The starting design is a 94-residue minibinder that lays two helices and their connecting loop against a helical face of its target, the lactose/cellobiose-specific IIA subunit of a phosphotransferase system (PTS) from Bacillales.

Target sequence: MVSETIEISPEDIFGLIALSGDAKASYHQAMLLMQEGKKEEAEAAVVAGDATLKEAHAIQTKFVTLEAQGKSATVGVLMVHAQDHLMNTILVKEMLGYMMNMQNEINELKGMDQQ

Starting design: SRERERLETLKSYLRREVELLKENADIEGVKRESAIDIAIVVILLVELFGEEIKDDEEFDSLFDSAVKVLKRLLKGDPEKDRLIDEMRREVRRV

Modelled complex:
């Protein structure tokens, strides 16, 4: 296949921004819920964040697939901003795992009930 | 049309960003990021679809909602006024 140059659409790029931010908000909410001793609700918020993050990854996979097919794209500042959102969200998810485990142990030591 | 589909997609993301800000008003980092991203998508809509947005009643409603939400939820944040001014300046250009 002959290589060709393509434009990554602003709407796809902003979709990556929006979905990454949405996932990050779910992860923040999970931590707040765990601090309140609401373990089951916190875990549900993590599941929701993971589903949204999967949607964000699907958009990034679209860009990677096009590049693997020999279709190159110009990377502008908006795309850099979108990647920053995605990477920050992944970092929040990783740190959330450690923090939720520690908070759960604190909650159990304090004898907190999940009402 | 393809232009119409692109316009509707960006409008749906503006709607989504406004809802994200409403739903997460108690999380400072998310609130500030959402406010900035609202401004970004408004500017994108104006720059890419200025002629079509001029008469788009849904965009007018979304923009009014965005301004109201920013004023309510970022009260006391100096960034709020800067973001609203930037968006209004862009919308007035069309």
């Amino acid at each position: 296949m002959v290589s060709e140059t393509i434009e990554i659409s602003p709407e796809d790029i902003f979709g990556l921004i929006a979905l990454s931010g949405d996932a990050k908000a779910s992860y923040h909410q999970a931590m707040l819920l765990m601090q309140e001793g609401k373990k089951e609700e916190a875990e549900a918020a993590v599941v929701a964040g993971d589903a949204t993050l999967k949607e964000a990854h699907a958009i990034q996979t679209k860009f990677v697939t096009l590049e693997a097919q020999g279709k190159s794209a110009t990377v502008g500042v908006l795309m850099v901003h979108a990647q920053d959102h995605l990477m920050n969200t992944i970092l929040v998810k990783e740190m959330l795992g450690y923090m939720m485990n520690m908070q759960n142990e604190i909650n159990e030591l304090k004898g907190m009930d999940q009402q | 049309s393809r232009e119409r589909e692109r316009l509707e997609t960006l409008k749906s993301y503006l709607r989504r960003e406004v809802e994200l800000l409403k739903e997460n008003a108690d999380i400072e980092g998310v609130k500030r990021e959402s406010a900035i991203d609202i401004a970004i998508v408004v500017i994108l809509l104006v720059e890419l679809f200025g002629e079509e947005i001029k008469d788009d009643e849904e965009f007018d409603s979304l923009f009014d909602s965005a301004v109201k939400v920013l004023k309510r939820l970022l009260k006391g944040d100096p960034e709020k006024d800067r973001l609203i001014d930037e968006m209004r300046r862009e919308v007035r250009r069309v």

On the binder's first helix, Arg6 and Arg16 form salt bridges with the target's Glu11 and Asp22, respectively. Binder residues from both helices, including Tyr13, Ile40, Val41 and Leu44, gather around the target's Phe14. On the second helix, Glu33 pairs with target Lys24, and Asp37 hydrogen-bonds to target His81 and His85. The loop's Ile27 rests on target His28 and Leu32.

All structures and changes in binding here come from computation rather than measurement. Each mutation is in the binder, and each mutant is built on and compared with the baseline, the best design so far.

## Mutant 1: E17I, L20F, L44D

On the first helix, Glu17 touches the target's Phe14 and Ala18, and Leu20 its Asp22. On the second, Leu44 meets target Phe14 and Leu78. Taken as a whole, the E17I, L20F, L44D mutant is predicted to bind less tightly than the baseline. It has no reliable pose, so its contacts are unknown. A carboxylate at position 44 could be costly beside two hydrophobic side chains, though no mutation is isolated.

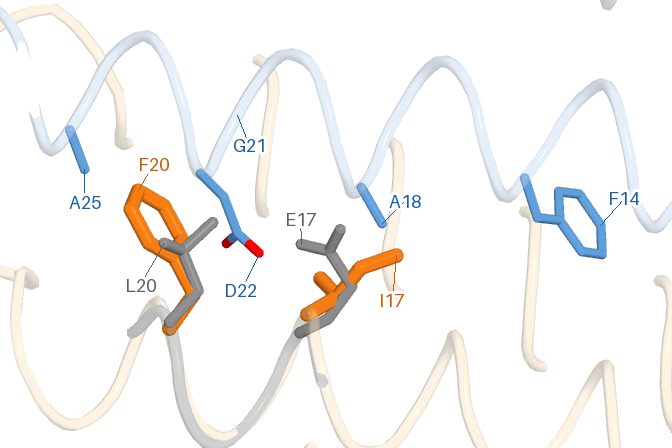
L20F and E17I near target Phe14, Ala18 and Asp22, with old side chains gray, new ones orange and target residues blue. Only one of the repeated predictions is pictured each time, with dashes for its possible hydrogen bonds; only those that persist from model to model count as bonds in the text.

## Mutant 2: Y13T, R16Y

Tyr13 covers the target's Phe14, Gly15 and Ala18, while Arg16, a turn along the first helix, pairs with its Asp22. Given Y13T and R16Y, the binder is expected to bind worse. Its placement is uncertain, but threonine probably cannot cover what the ring does, and tyrosine cannot replace arginine's charge.

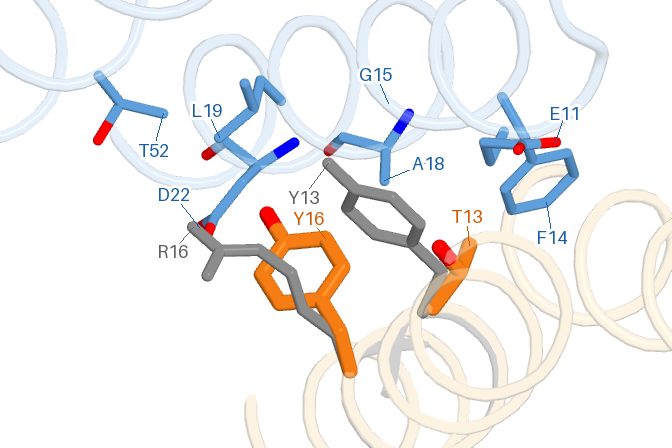
Y13T and R16Y, laid onto the baseline's pose, near target Phe14, Gly15, Ala18 and Asp22.

## Mutant 3: V41L

Val41, on the second helix, sits against the target's Phe14. In the prediction, V41L appears to boost binding, and this mutant becomes the baseline.

Leu41 touches the same ring. Elsewhere, the binder's Leu20, Ile40 and Leu44 gain contacts with target Gly21, Leu78 and Pro10, respectively, while Glu17 leaves target Phe14 and Ala18, and Ile27 leaves target Leu32. The longer leucine may fill the space beside Phe14 better and subtly reseat the helices.

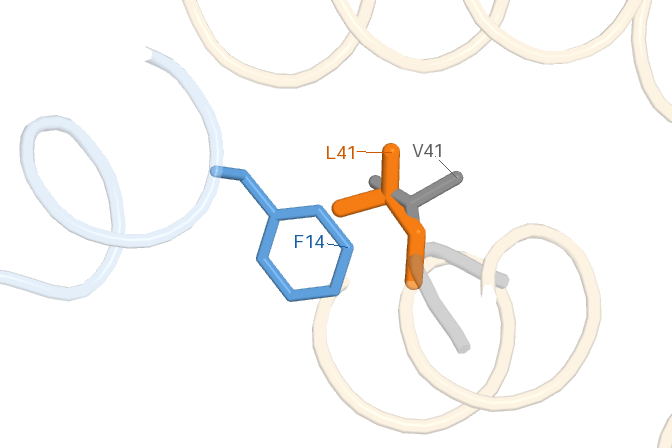
V41L beside target Phe14.

## Mutant 4: E33H

In the new baseline, Glu33 on the second helix only grazes the target's His81 and His85. Taken alone, E33H is predicted to make binding far weaker. No dependable pose emerges, and such light contacts do not explain so large a loss. The negative charge may matter, since Glu33 pairs with target Lys24 in the starting design.

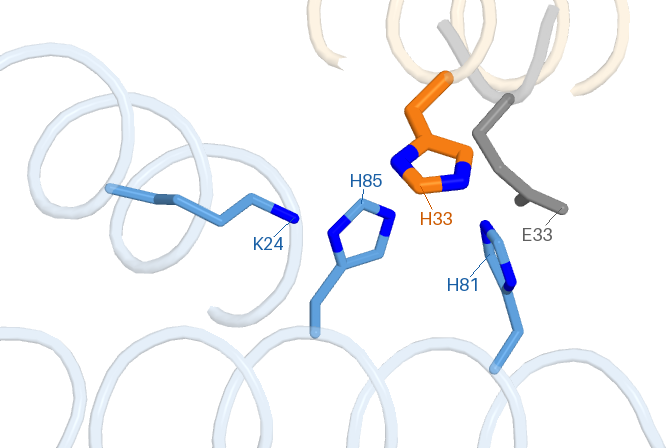
E33H near target Lys24, His81 and His85.

## Mutant 5: N24M, L41Y

The loop's Asn24 brushes the target's Ala25, and Leu41 lies on its Phe14. With N24M and L41Y, the binder is expected to bind much worse. The complex cannot be modelled with confidence. A rigid, hydroxyl-tipped ring may fit poorly where leucine sits, although the loop mutation could also contribute.

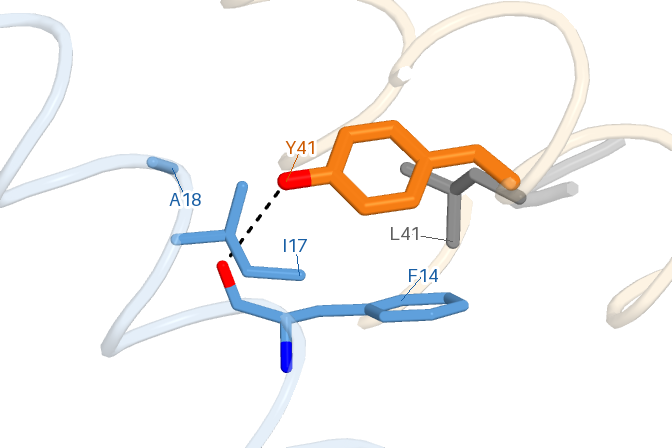
L41Y near target Phe14, Ile17 and Ala18.

## Mutant 6: R6P

Arg6, early in the first helix, lies along the target's Glu11 and forms a salt bridge with it. As computed, R6P appears to compromise binding. The resulting pose is unclear. Proline removes the positive charge and lacks the backbone amide hydrogen a helix uses, and either could account for the loss.

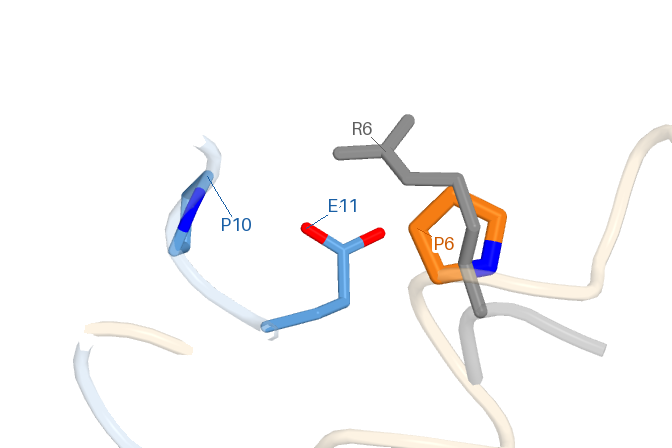
R6P beside target Pro10 and Glu11.

## Mutant 7: L41R

Leu41 is part of the binder's hydrophobic cluster around target Phe14. On its own, L41R is predicted to leave the binder far less tightly bound. There is no trustworthy structure to inspect, but burying a charged group there would likely strip it of water without supplying a partner.

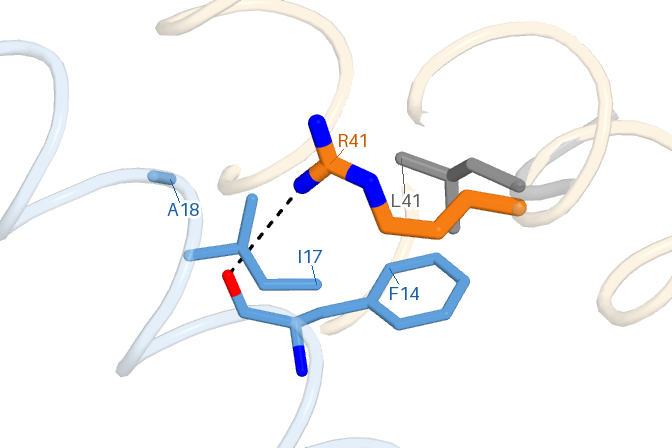
L41R near target Phe14, Ile17 and Ala18.

## Mutant 8: R6K, Y13A, E33T

Arg6 pairs with the target's Glu11, Tyr13 spans its Phe14, Gly15 and Ala18, and Glu33 skims its His81 and His85. If the binder receives R6K, Y13A and E33T, the expectation is much worse binding. No clear pose results. Lysine keeps its position's charge, so the lost ring and lost acid are the more obvious suspects, but the effects cannot be separated.

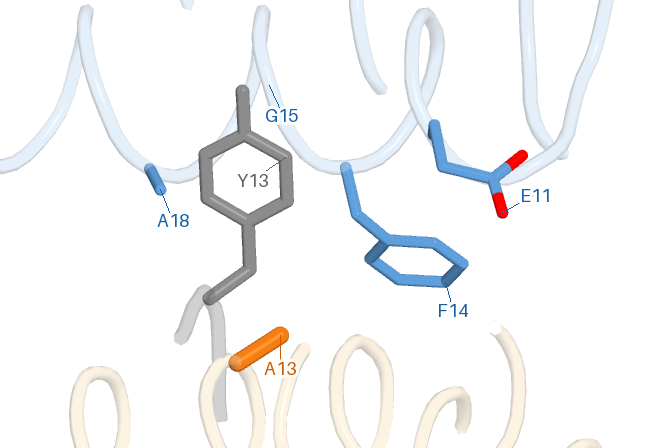
Y13A near target Glu11, Phe14, Gly15 and Ala18.

## Mutant 9: R6V, D37S

Arg6 bridges to target Glu11, while Asp37 on the second helix touches target Ile17 and hydrogen-bonds to His81 and His85. In the model, R6V with D37S appears to compromise binding severely, and the binder finds no definite placement. Valine cannot form a salt bridge, and serine is probably too short to reach both histidines, so each helix may lose a polar anchor.

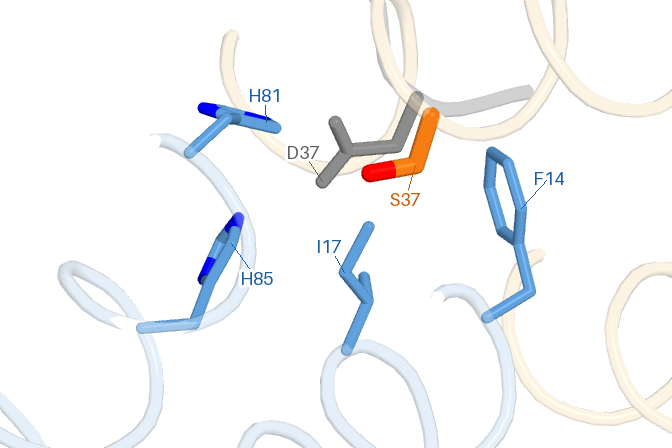
D37S, laid onto the baseline's pose, near target Ile17, His81 and His85.

## Mutant 10: L10I

Leu10, on the first helix, rests against the target's Pro10 and Glu11. The L10I mutant is predicted to bind less tightly than the baseline.

Ile10 touches target Glu11 and Phe14. The binder's Leu44 trades target Pro10 for Leu78, Thr9 loses target Glu11, and Ile40 loses target Phe14. Moving the side chain's branch next to the backbone seems to disturb neighbouring packing, even with size and hydrophobicity preserved.

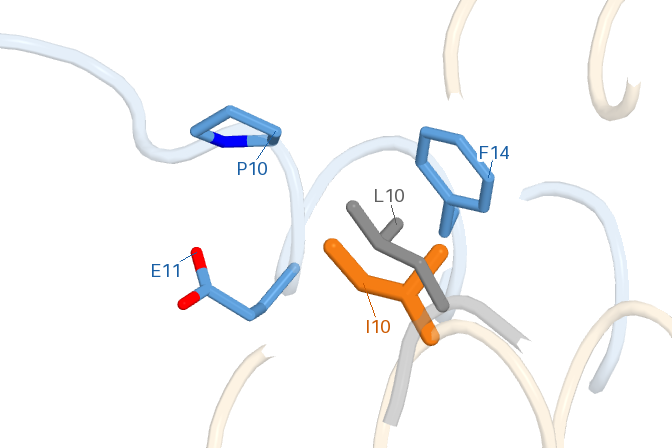
L10I near target Pro10, Glu11 and Phe14.

## Mutant 11: E23L

Glu23, at the end of the first helix, makes only glancing contact with the target's Ala25. Given E23L, the binder is expected to bind worse. The pose is unresolved, and the old contact offers little explanation. Leucine may simply be ill suited to a position at the interface's edge.

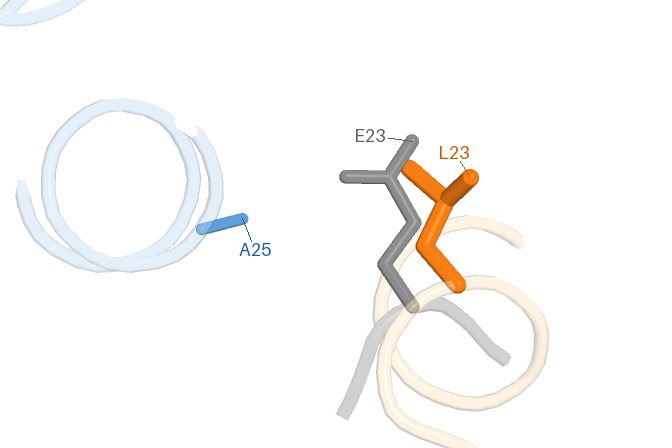
E23L beside target Ala25.

## Mutant 12: L10F, L41F

Leu10 meets the target's Pro10 and Glu11, and Leu41 its Phe14. By the calculation, L10F with L41F appears to weaken binding. New contacts cannot be assigned reliably. Both positions stay hydrophobic, which suggests that the bulk or flat shape of one or both rings is the difficulty.

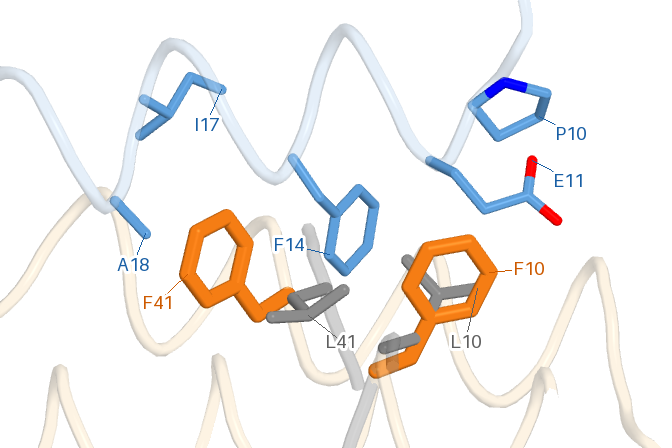
L10F and L41F near target Pro10, Glu11, Phe14 and Ile17.

## Mutant 13: L10A

L10A trims the leucine lying on target Pro10 and Glu11 to a methyl group. Taken alone, it is predicted to loosen binding, and it yields no settled pose. Alanine probably leaves a gap. Together with the isoleucine result, this suggests that position 10 depends on both leucine's reach and its shape.

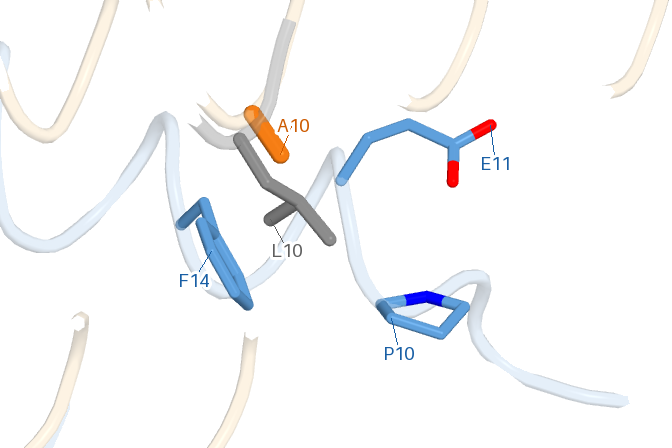
L10A near target Pro10, Glu11 and Phe14.

## Mutant 14: R6N

R6N puts a short, neutral amide in place of the arginine paired with target Glu11. With it, the binder is expected to bind much worse. No convincing pose is found. As with proline, the lost salt bridge is a likely cause, though the contacts do not explain why asparagine costs more.

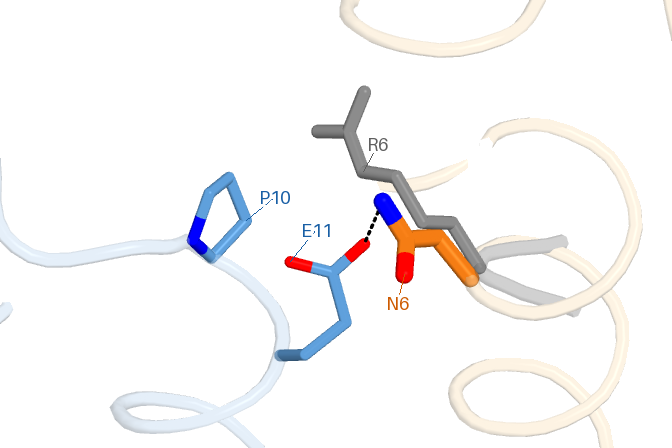
R6N beside target Pro10 and Glu11.

## Mutant 15: L10H, L20V, L41V

Leu10 touches the target's Pro10 and Glu11, Leu20 its Gly21, and Leu41 its Phe14. As modelled, combining L10H, L20V and L41V appears to compromise binding heavily, leaving the arrangement of the complex in doubt. L41V undoes an earlier gain, and a more polar residue at 10 or a shorter one at 20 may weaken the packing further.

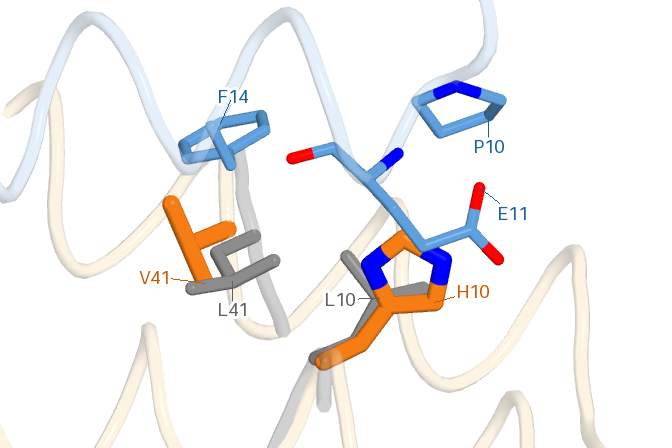
L10H and L41V, laid onto the baseline's pose, near target Pro10, Glu11 and Phe14.

## Mutant 16: E19R, V30I

Neither Glu19 on the first helix nor Val30 on the second touches the target consistently in the baseline. The E19R, V30I mutant is predicted to bind more tightly, and both mutations join V41L in the new baseline.

Ile30 now reaches the target's Lys24 and Ala25, while Arg19 has no lasting contact. The added packing is a plausible cause, but replacing an acid with a base could also suit the nearby target Asp22, so neither mutation can take sole credit.

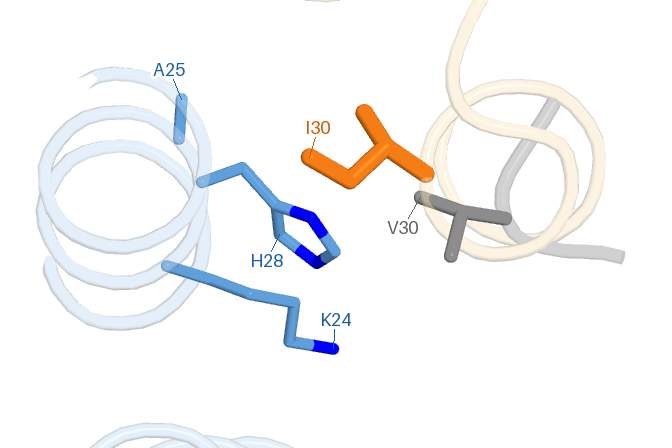
V30I near target Lys24, Ala25 and His28.

## Mutant 17: E5R, I30V, I40M

Glu5, on the first helix, has no regular partner on the target. On the second, Ile30 lies against target Lys24 and Ala25, and Ile40 against target Phe14 and Leu78. Given E5R, I30V and I40M, the binder is expected to bind far worse, with no well-defined pose. Valine may give up the contacts just gained, and flexible methionine may hold Phe14 less firmly. The charge reversal cannot be excluded either.

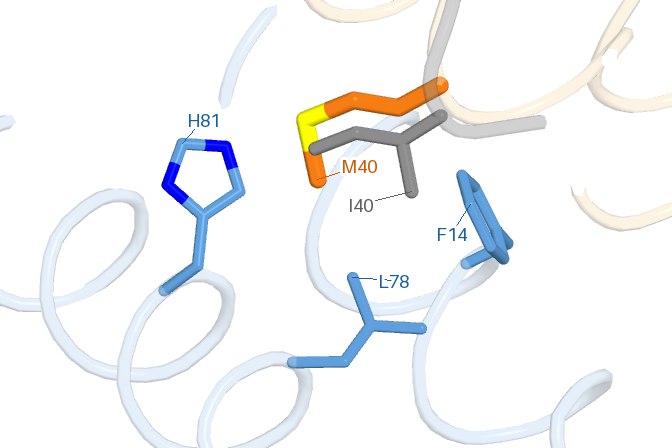
I40M near target Phe14, Leu78 and His81.

## Mutant 18: R6H, I30E, E33Y

Arg6 pairs with target Glu11, and Ile30 touches target Lys24 and Ala25. In this baseline, Glu33 forms a salt bridge with that same lysine and rests on target His85. In the prediction, R6H, I30E and E33Y together appear to impair binding sharply. Without a credible pose the cause is uncertain, but the mutant likely loses both of these salt bridges and puts a charge at a packing position.

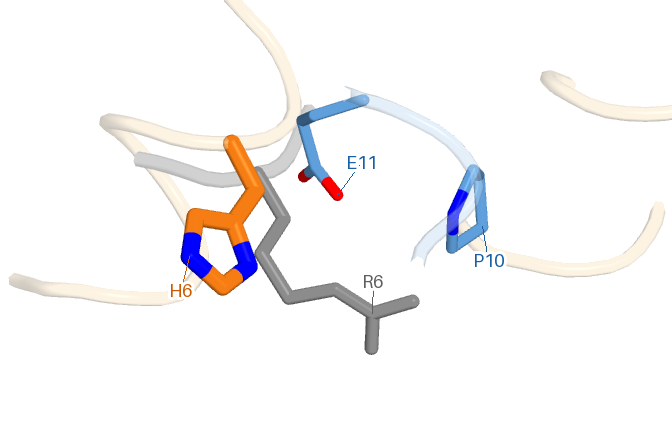
R6H beside target Pro10 and Glu11.

## Mutant 19: L20I, L44Y, L45M

Leu20 touches the target's Gly21 and Leu44 its Phe14, while the neighbouring Leu45 makes no sustained contact. Taken together, L20I, L44Y and L45M are predicted to tighten binding, and all are kept.

Ile20 lies against target Asp22, Tyr44 spans target Phe14 and Leu78, and Met45 still lacks a stable partner. The binder's Arg16 gains packing against target Ala18 and Asp22, Leu10 shifts from target Pro10 to Phe14, and Ile40 gives up target Leu78. The tyrosine ring may cover the hydrophobic patch more fully, though its share of the gain is not isolated.

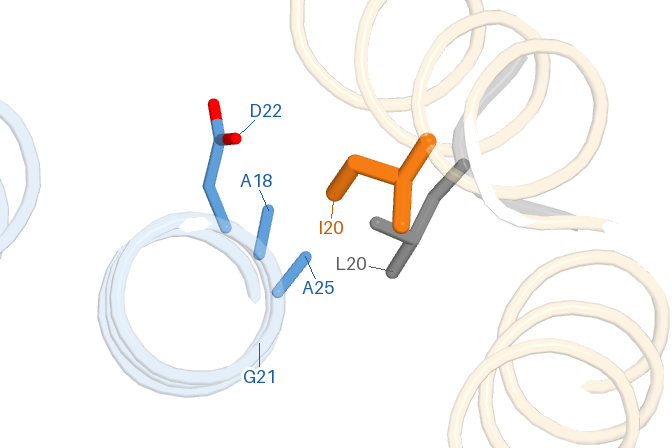
L20I near target Ala18, Gly21, Asp22 and Ala25.

## The final design and what the target favors

The best design overall carries E19R, L20I, V30I, V41L, L44Y and L45M. It is predicted to bind far better than the starting design, and its interface is modelled with confidence.

Final design: SRERERLETLKSYLRREVRILKENADIEGIKRESAIDIAILVIYMVELFGEEIKDDEEFDSLFDSAVKVLKRLLKGDPEKDRLIDEMRREVRRV

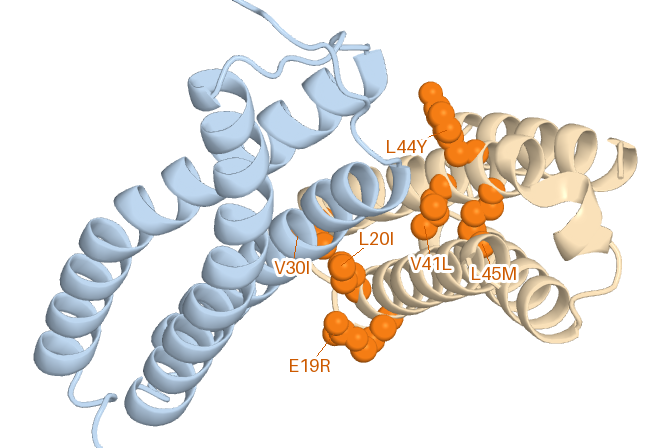
The whole final complex, with the target pale blue, the binder pale orange and side chains that differ from the start as orange spheres.

The predictions favor a closely fitted hydrophobic cluster around the target's Phe14, built from binder positions 10, 13, 40, 41 and 44. Single mutations give the clearest guidance: leucine outperforms valine and arginine at 41, and isoleucine and alanine at 10. Tyr13, Ile40 and Tyr44 complete the cluster, and isoleucines at 20 and 30 extend the packing toward target Asp22 and Ala25, but support for these comes only from combined mutations.

Around that cluster, the predictions favor complementary polar groups. Single mutations support keeping Arg6 opposite target Glu11 and Glu33 near target Lys24. In the final model, the binder's Arg16 and Arg19 both pair with target Asp22, Asp37 hydrogen-bonds to target His81 and His85, and Asn24 to target Gln29.

The predictions argue against removing the charges at binder positions 6 and 33, placing a charge at 41, or replacing Glu23 with leucine. On the weaker evidence of combined mutations, they also discourage rings at 10 and 41, acids at 30 and 44, small residues at 13, and giving up Arg16 or Asp37.